# Side-chain changes in an antibody Fv designed against Listeria FliJ

The target is the flagellar protein FliJ from Listeria: MDLIDELNGKILQNRYQLEEMETKERAFLRSEQEVYMLLQDKDNLYYEMQETFSSGSHSPTLQNQQLELQRIQNQLMEEMDTEKYRIRKERIQLEKQEDDLLLERKLAWEKVENK

The starting antibody Fv is: VH: QVQLVQSGAEVKKPGSSVKVSCKASGGTFSSYDISWVRQAPGQGLEYLGEVSLRSGVTNYNKKFKGRVTITADKSTSTAYMELSSLRSEDTAVYYCARGSSDDDDNEITLAYWGQGTMVTVSS VL: DVVMTQSPLSLPVTLGQPASISCRSSQSLVTSNGNTYLNWFQQRPGQSPRRLIYKVSNRDSGVPDRFSGSGSGTDFTLKISRVEAEDVGVYYCMQSAQEPPTFGQGTKLEIK

The site is helical, with a basic stretch (K84, R88, K89, R91) near Y85 and I92, and acidic residues including E22, E25, E95 and E98. Target residues carry no prefix, while H: and L: mark the binder's heavy and light chains, each numbered sequentially.

All structures and shifts in binding are computed, and none is confirmed by measurement. Each step is compared with the parent sequence, the best design up to that point.

## Step 1: I to D at position H:108

Problem: H:I108, in CDR-H3, rests against Y85 and R88. With D here, is the binder predicted to become less sticky?

Solution: Yes, less sticky in the prediction, so the parent sequence stays. No reliable binding arrangement emerges. A short, charged side chain probably substitutes poorly for hydrophobic packing, even beside R88.

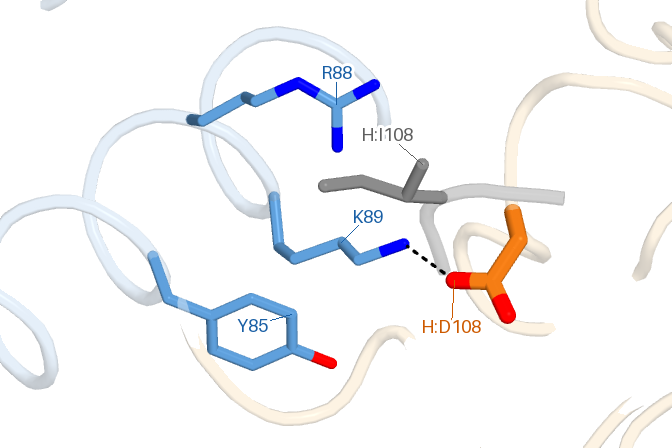
I to D at position H:108 near Y85, R88 and K89, with the old side chain gray, the new one orange and target residues blue. Only one of the repeated predictions is pictured each time, with dashes for its possible hydrogen bonds; the discussion ignores those that don't recur across predictions.

## Step 2: S to Y at position H:101

Problem: H:S101, in CDR-H3, only grazes K96. What is the expected affinity change with Y?

Solution: An increase is expected, and the change is carried forward. H:Y101 lies against I92 and K96, although H:I108 loses its contact with R88. The ring likely covers nonpolar surface that serine cannot reach, including the lysine's hydrocarbon stem.

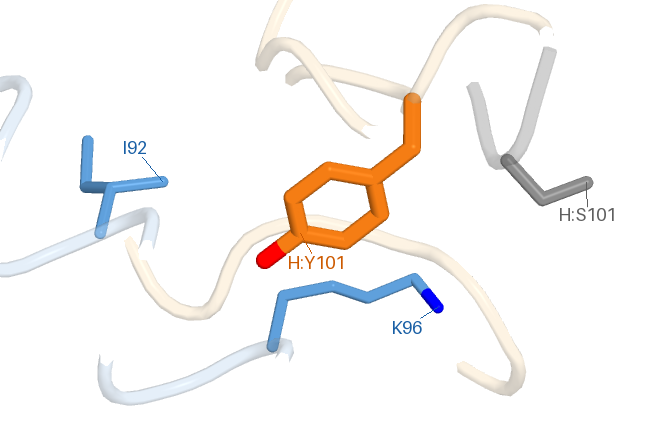
S to Y at position H:101, with I92 and K96.

## Step 3: E to Y at position H:107, Q to T at L:27, S to Y at L:96

Problem: H:E107 (CDR-H3) forms salt bridges with R88 and K89, makes a backbone hydrogen bond with K89 and touches I92. L:Q27 (CDR-L1) skims E78, and L:S96 (CDR-L3) has a backbone hydrogen bond with Y85. Briefly, how should Y, T and Y, respectively, affect binding?

Solution: They are expected to diminish it greatly and are dropped. The variant cannot be placed with confidence. Removing the acid beside R88 and K89 is a plausible cause, but no change is tested alone.

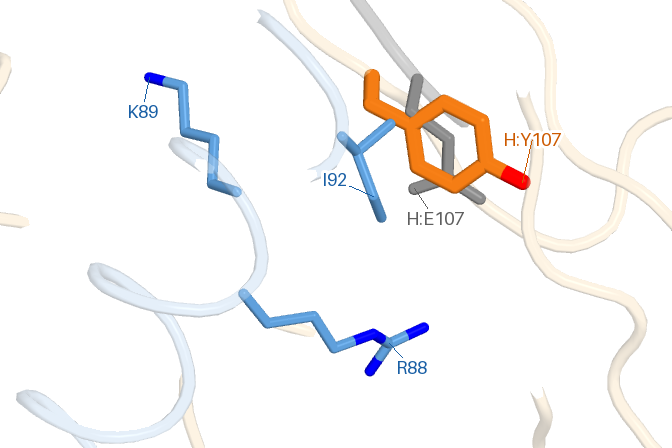
E to Y at position H:107, with R88, K89 and I92.

## Step 4: E to Q at position L:99

Problem: L:E99, in CDR-L3, sits against D81 and K84. Is it true that Q would leave predicted binding unaffected?

Solution: No, predicted binding drops, and E stays. L:Q99 touches Y85 instead, and L:S96 loses its backbone hydrogen bond to that residue. The negative charge may help position this loop near K84.

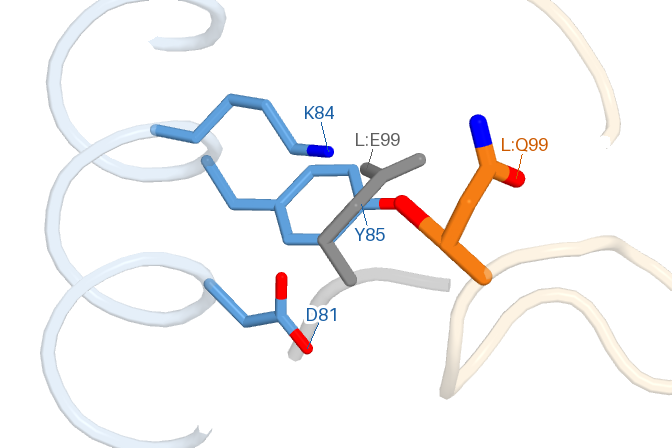
E to Q at position L:99, with D81, K84 and Y85.

## Step 5: V to I at position H:57

Problem: H:V57, in CDR-H2, contacts E25 and R26. With I, does the modelled binder become less sticky?

Solution: No, it is predicted to become stickier, and H:I57 joins the parent sequence. It keeps both contacts and also reaches E22. The extra carbon probably improves packing along the stems of these charged residues.

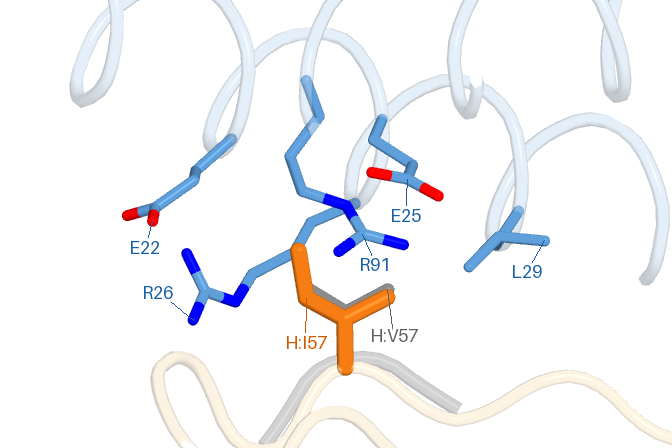
V to I at position H:57, with E22, E25 and R26.

## Step 6: S to R at position H:55

Problem: H:S55, in CDR-H2, touches E22 and makes a backbone hydrogen bond with R26. What affinity change is expected with R?

Solution: A large predicted decrease, so S remains. H:R55 keeps those contacts, reaches L18 and forms a salt bridge with E22, but H:E107 loses its R88 salt bridge and K89 backbone hydrogen bond. Fitting the long side chain may disturb the wider interface.

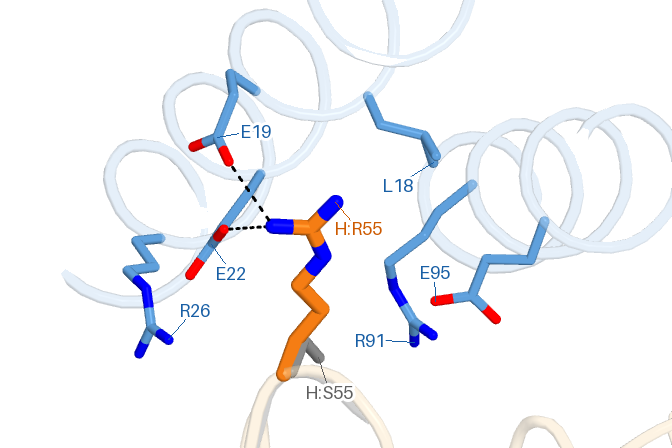
S to R at position H:55, with L18, E22 and R26.

## Step 7: S to F at position H:55

Problem: H:S55 still lies against E22 and bonds to R26. In short, what is the expected effect of F?

Solution: It is expected to diminish binding sharply and is not kept. No trustworthy complex is obtained. Taken with arginine, this suggests little room for bulk, whether charged or nonpolar.

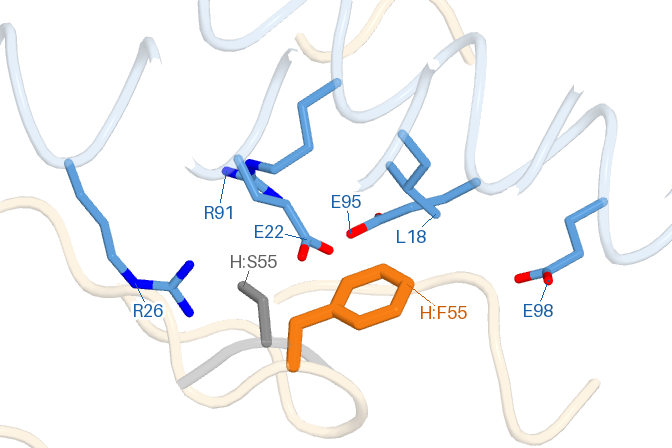
S to F at position H:55, overlaid on the earlier design's pose, with L18, E22 and R26.

## Step 8: D to Y at position H:33

Problem: H:D33, in CDR-H1, forms salt bridges with R88 and R91 but lies near the like-charged E95. Would Y leave predicted binding unaffected?

Solution: No, predicted binding falls steeply, and D is retained. The variant's placement is uncertain. The salt bridges likely outweigh any repulsion from E95, and a ring may also crowd the site.

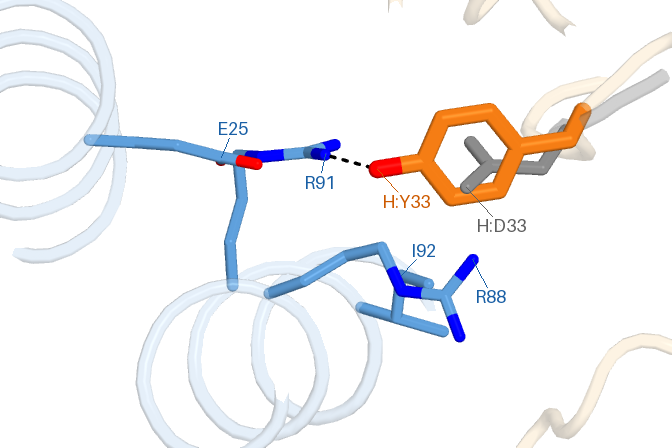
D to Y at position H:33, with R88, R91 and I92.

## Step 9: S to L at position H:52

Problem: H:S52, in CDR-H2, makes only glancing contact with R91 and E95. Is the L variant predicted to be less sticky?

Solution: Yes, it is computed to be far less sticky and is set aside. There is no dependable structure to explain why. Leucine may be too large, since a residue with little contact need not have room to grow.

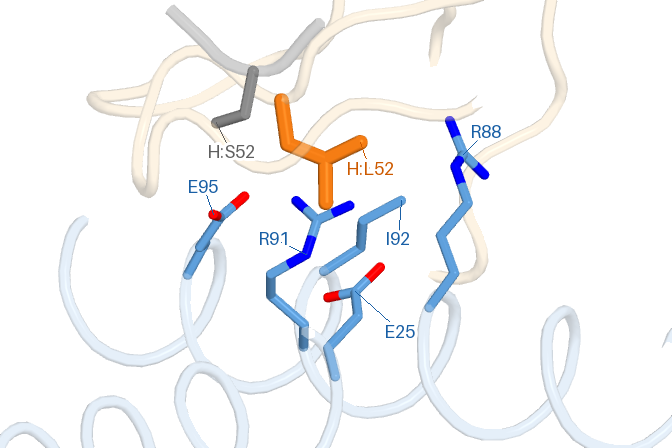
S to L at position H:52, overlaid on the earlier design's pose, with R88, R91 and E95.

## Step 10: I to R at position H:57

Problem: H:I57 nestles against E22, E25 and R26. What is the expected affinity change with R?

Solution: A large decrease is expected, so I stays. H:R57 forms a salt bridge with E25 and touches L29, but approaches the positive R91. The salt bridge from H:D33 to R88 and the hydrogen bond from H:S55 to R26 disappear. This patch of mixed charges seems to suit a neutral side chain.

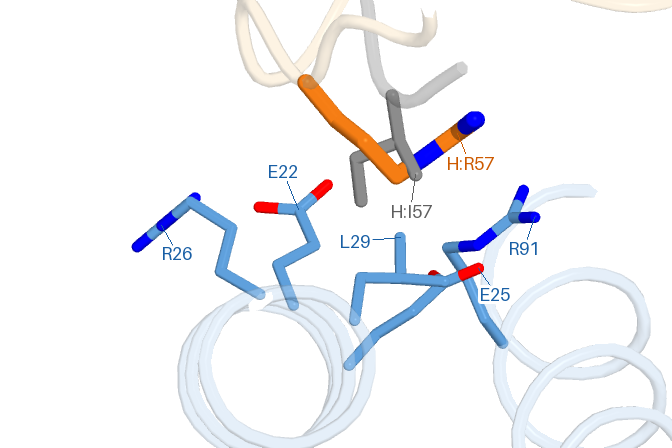
I to R at position H:57, with E25, L29 and R91.

## Step 11: R to W at position H:54

Problem: H:R54, in CDR-H2, lies along E95 and forms a salt bridge with E98. Briefly, what should W do to binding?

Solution: It is expected to diminish binding greatly and is discarded. How this variant sits is unresolved. Tryptophan cannot form the salt bridge, and its rigid bulk probably adds to the cost.

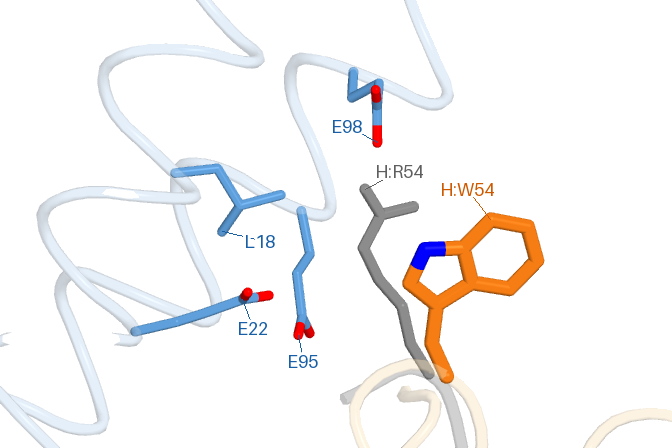
R to W at position H:54, overlaid on the earlier design's pose, with E95 and E98.

## Step 12: Y to P at position H:101

Problem: In the current parent sequence, H:Y101 leans on K96. Is it true that P would leave predicted binding unaffected?

Solution: No, predicted binding drops, and the change is rejected. H:P101 has no lasting target contact, and H:E107 loses its R88 salt bridge, K89 backbone hydrogen bond and I92 contact. Besides removing the ring, proline may reshape CDR-H3.

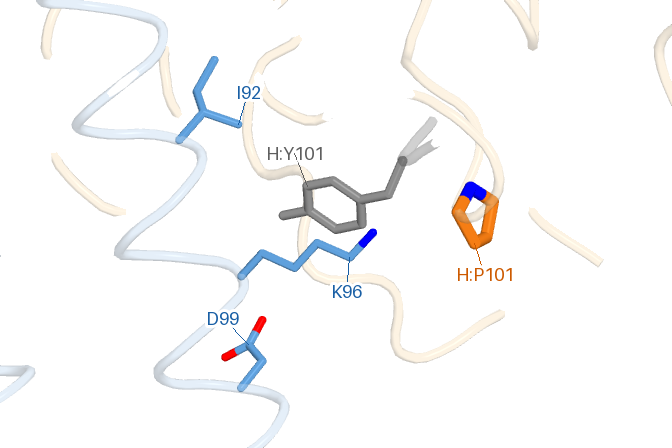
Y to P at position H:101, with I92, K96 and D99.

## Step 13: Y to D at position H:101

Problem: H:Y101 contacts the positively charged K96. With D instead, is the binder predicted to become less sticky?

Solution: Yes, much less sticky by prediction, so the parent sequence stands. H:D101 hardly reaches K96, and H:E107 again loses its R88 salt bridge and K89 backbone hydrogen bond. Packing appears to matter more here than opposite charge, particularly in an already acidic loop.

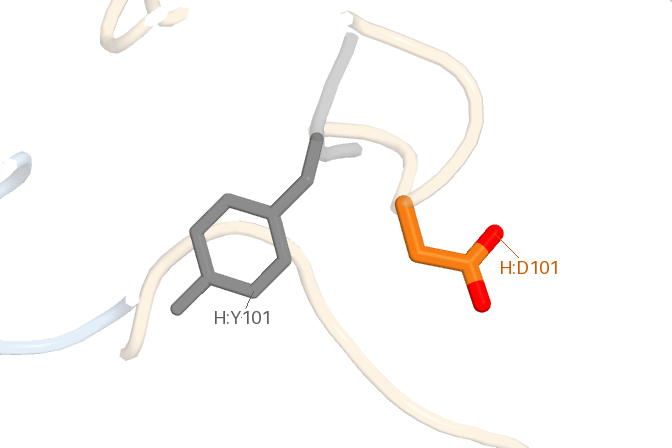
Y to D at position H:101, with the old binder overlaid on the new pose and no target residue close enough to draw.

## Step 14: S to T at position H:55

Problem: H:S55 meets E22 and shares a backbone hydrogen bond with R26. What affinity change is expected with T?

Solution: A decrease is predicted, and S is kept. H:T55 preserves both contacts, so these do not explain the result, though H:E107 loses its backbone hydrogen bond with K89. A tight space would fit the pattern, with an added methyl costing less than R or F.

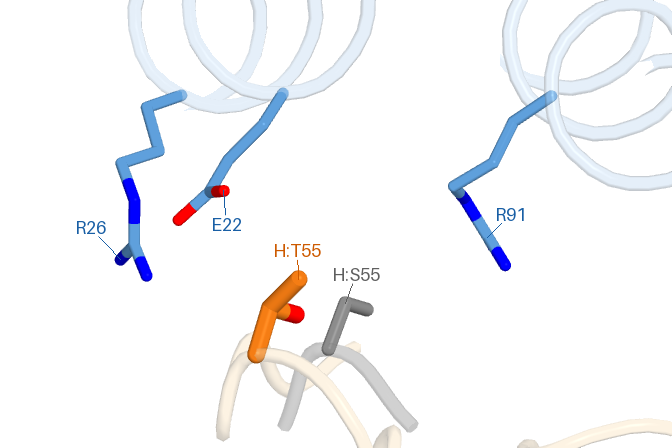
S to T at position H:55, with E22, R26 and R91.

## Step 15: R to Q at position H:54

Problem: H:R54 rests on E95 and pairs with E98. What is the expected effect of Q?

Solution: It is expected to diminish binding and is not adopted. H:Q54 only brushes R15, E95 and E98, and the salt bridge is gone. As with tryptophan, the missing positive charge is a likely cause.

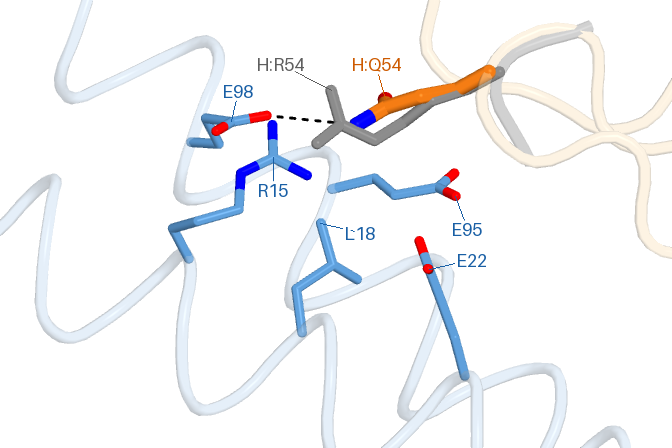
R to Q at position H:54, with R15, E95 and E98.

## Step 16: R to K at position H:54, Y to F at H:101, N to D at H:106

Problem: H:R54 engages E95 and E98, H:Y101 touches K96, and H:N106, in CDR-H3, lies against K89. Would K, F and D, respectively, leave predicted binding unaffected?

Solution: No, predicted binding rises, and all three are carried forward. H:K54 keeps the E95 contact and E98 salt bridge, H:F101 covers I92 and K96, and H:D106 gains a salt bridge with K89. The new charge pair and ring packing may both help, but their contributions cannot be separated.

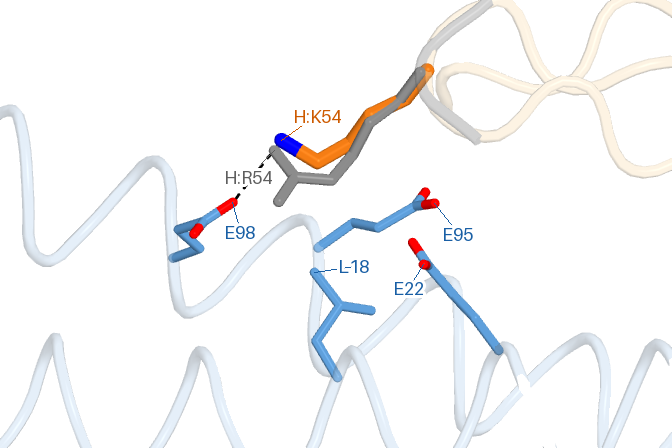
R to K at position H:54, with E95 and E98.

## Step 17: E to Y at position H:50

Problem: H:E50, in CDR-H2, presses against R88 and forms a salt bridge with it. With Y, does the modelled binder become less sticky?

Solution: No, it is predicted to be about equally sticky, and the parent sequence stays. H:Y50 still touches R88 and hydrogen-bonds to E25. H:N59 trades K84 for L29, L:Y37 gains contact with Y85, and H:E107 loses its R88 salt bridge. Gains and losses plausibly cancel.

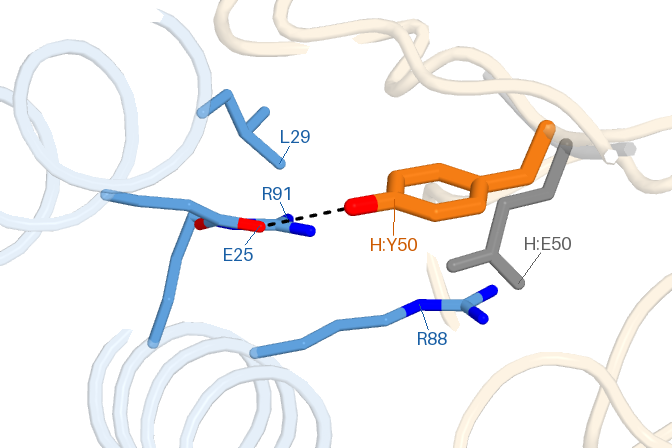
E to Y at position H:50, with E25, L29 and R88.

## The resulting design

The best design overall is: VH: QVQLVQSGAEVKKPGSSVKVSCKASGGTFSSYDISWVRQAPGQGLEYLGEVSLKSGITNYNKKFKGRVTITADKSTSTAYMELSSLRSEDTAVYYCARGSFDDDDDEITLAYWGQGTMVTVSS VL: DVVMTQSPLSLPVTLGQPASISCRSSQSLVTSNGNTYLNWFQQRPGQSPRRLIYKVSNRDSGVPDRFSGSGSGTDFTLKISRVEAEDVGVYYCMQSAQEPPTFGQGTKLEIK

It carries H:K54, H:I57, H:F101 and H:D106, with the light chain unchanged. Its interface is modelled with confidence, and its predicted binding is far better than that of the starting Fv.

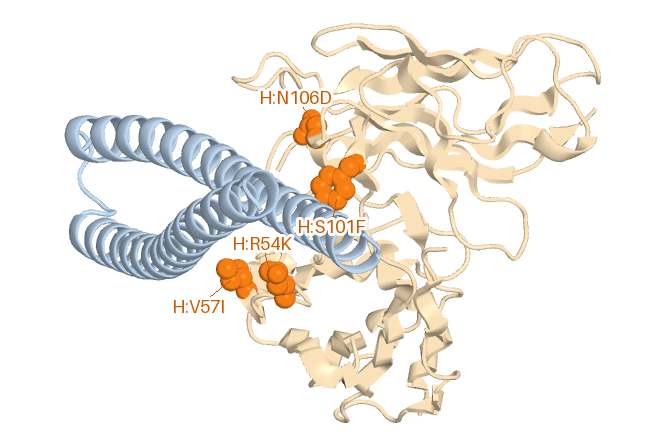
The whole final complex, with the target pale blue, the binder pale orange and side chains that differ from the start as orange spheres.

## What this target wants from a binder

The predictions favor acidic side chains facing the basic stretch: H:D33 at R88 and R91 and, on evidence from combined changes only, H:D106 at K89 and H:E107 at R88 and K89. They also favor E at L:99 near K84 and a flexible positive residue at H:54 for E98. Position H:50 accepts either E or Y.

For packing, they favor an aromatic ring at H:101 against I92 and K96, isoleucine at H:57 along E22, E25 and R26, and isoleucine over aspartate at H:108.

They disfavor enlarging H:S52 or H:S55, replacing the charged residues at H:33 or H:54 with rings, putting proline at H:101, and adding charge at the packing positions. A new salt bridge can accompany weaker predicted binding when established contacts are lost elsewhere.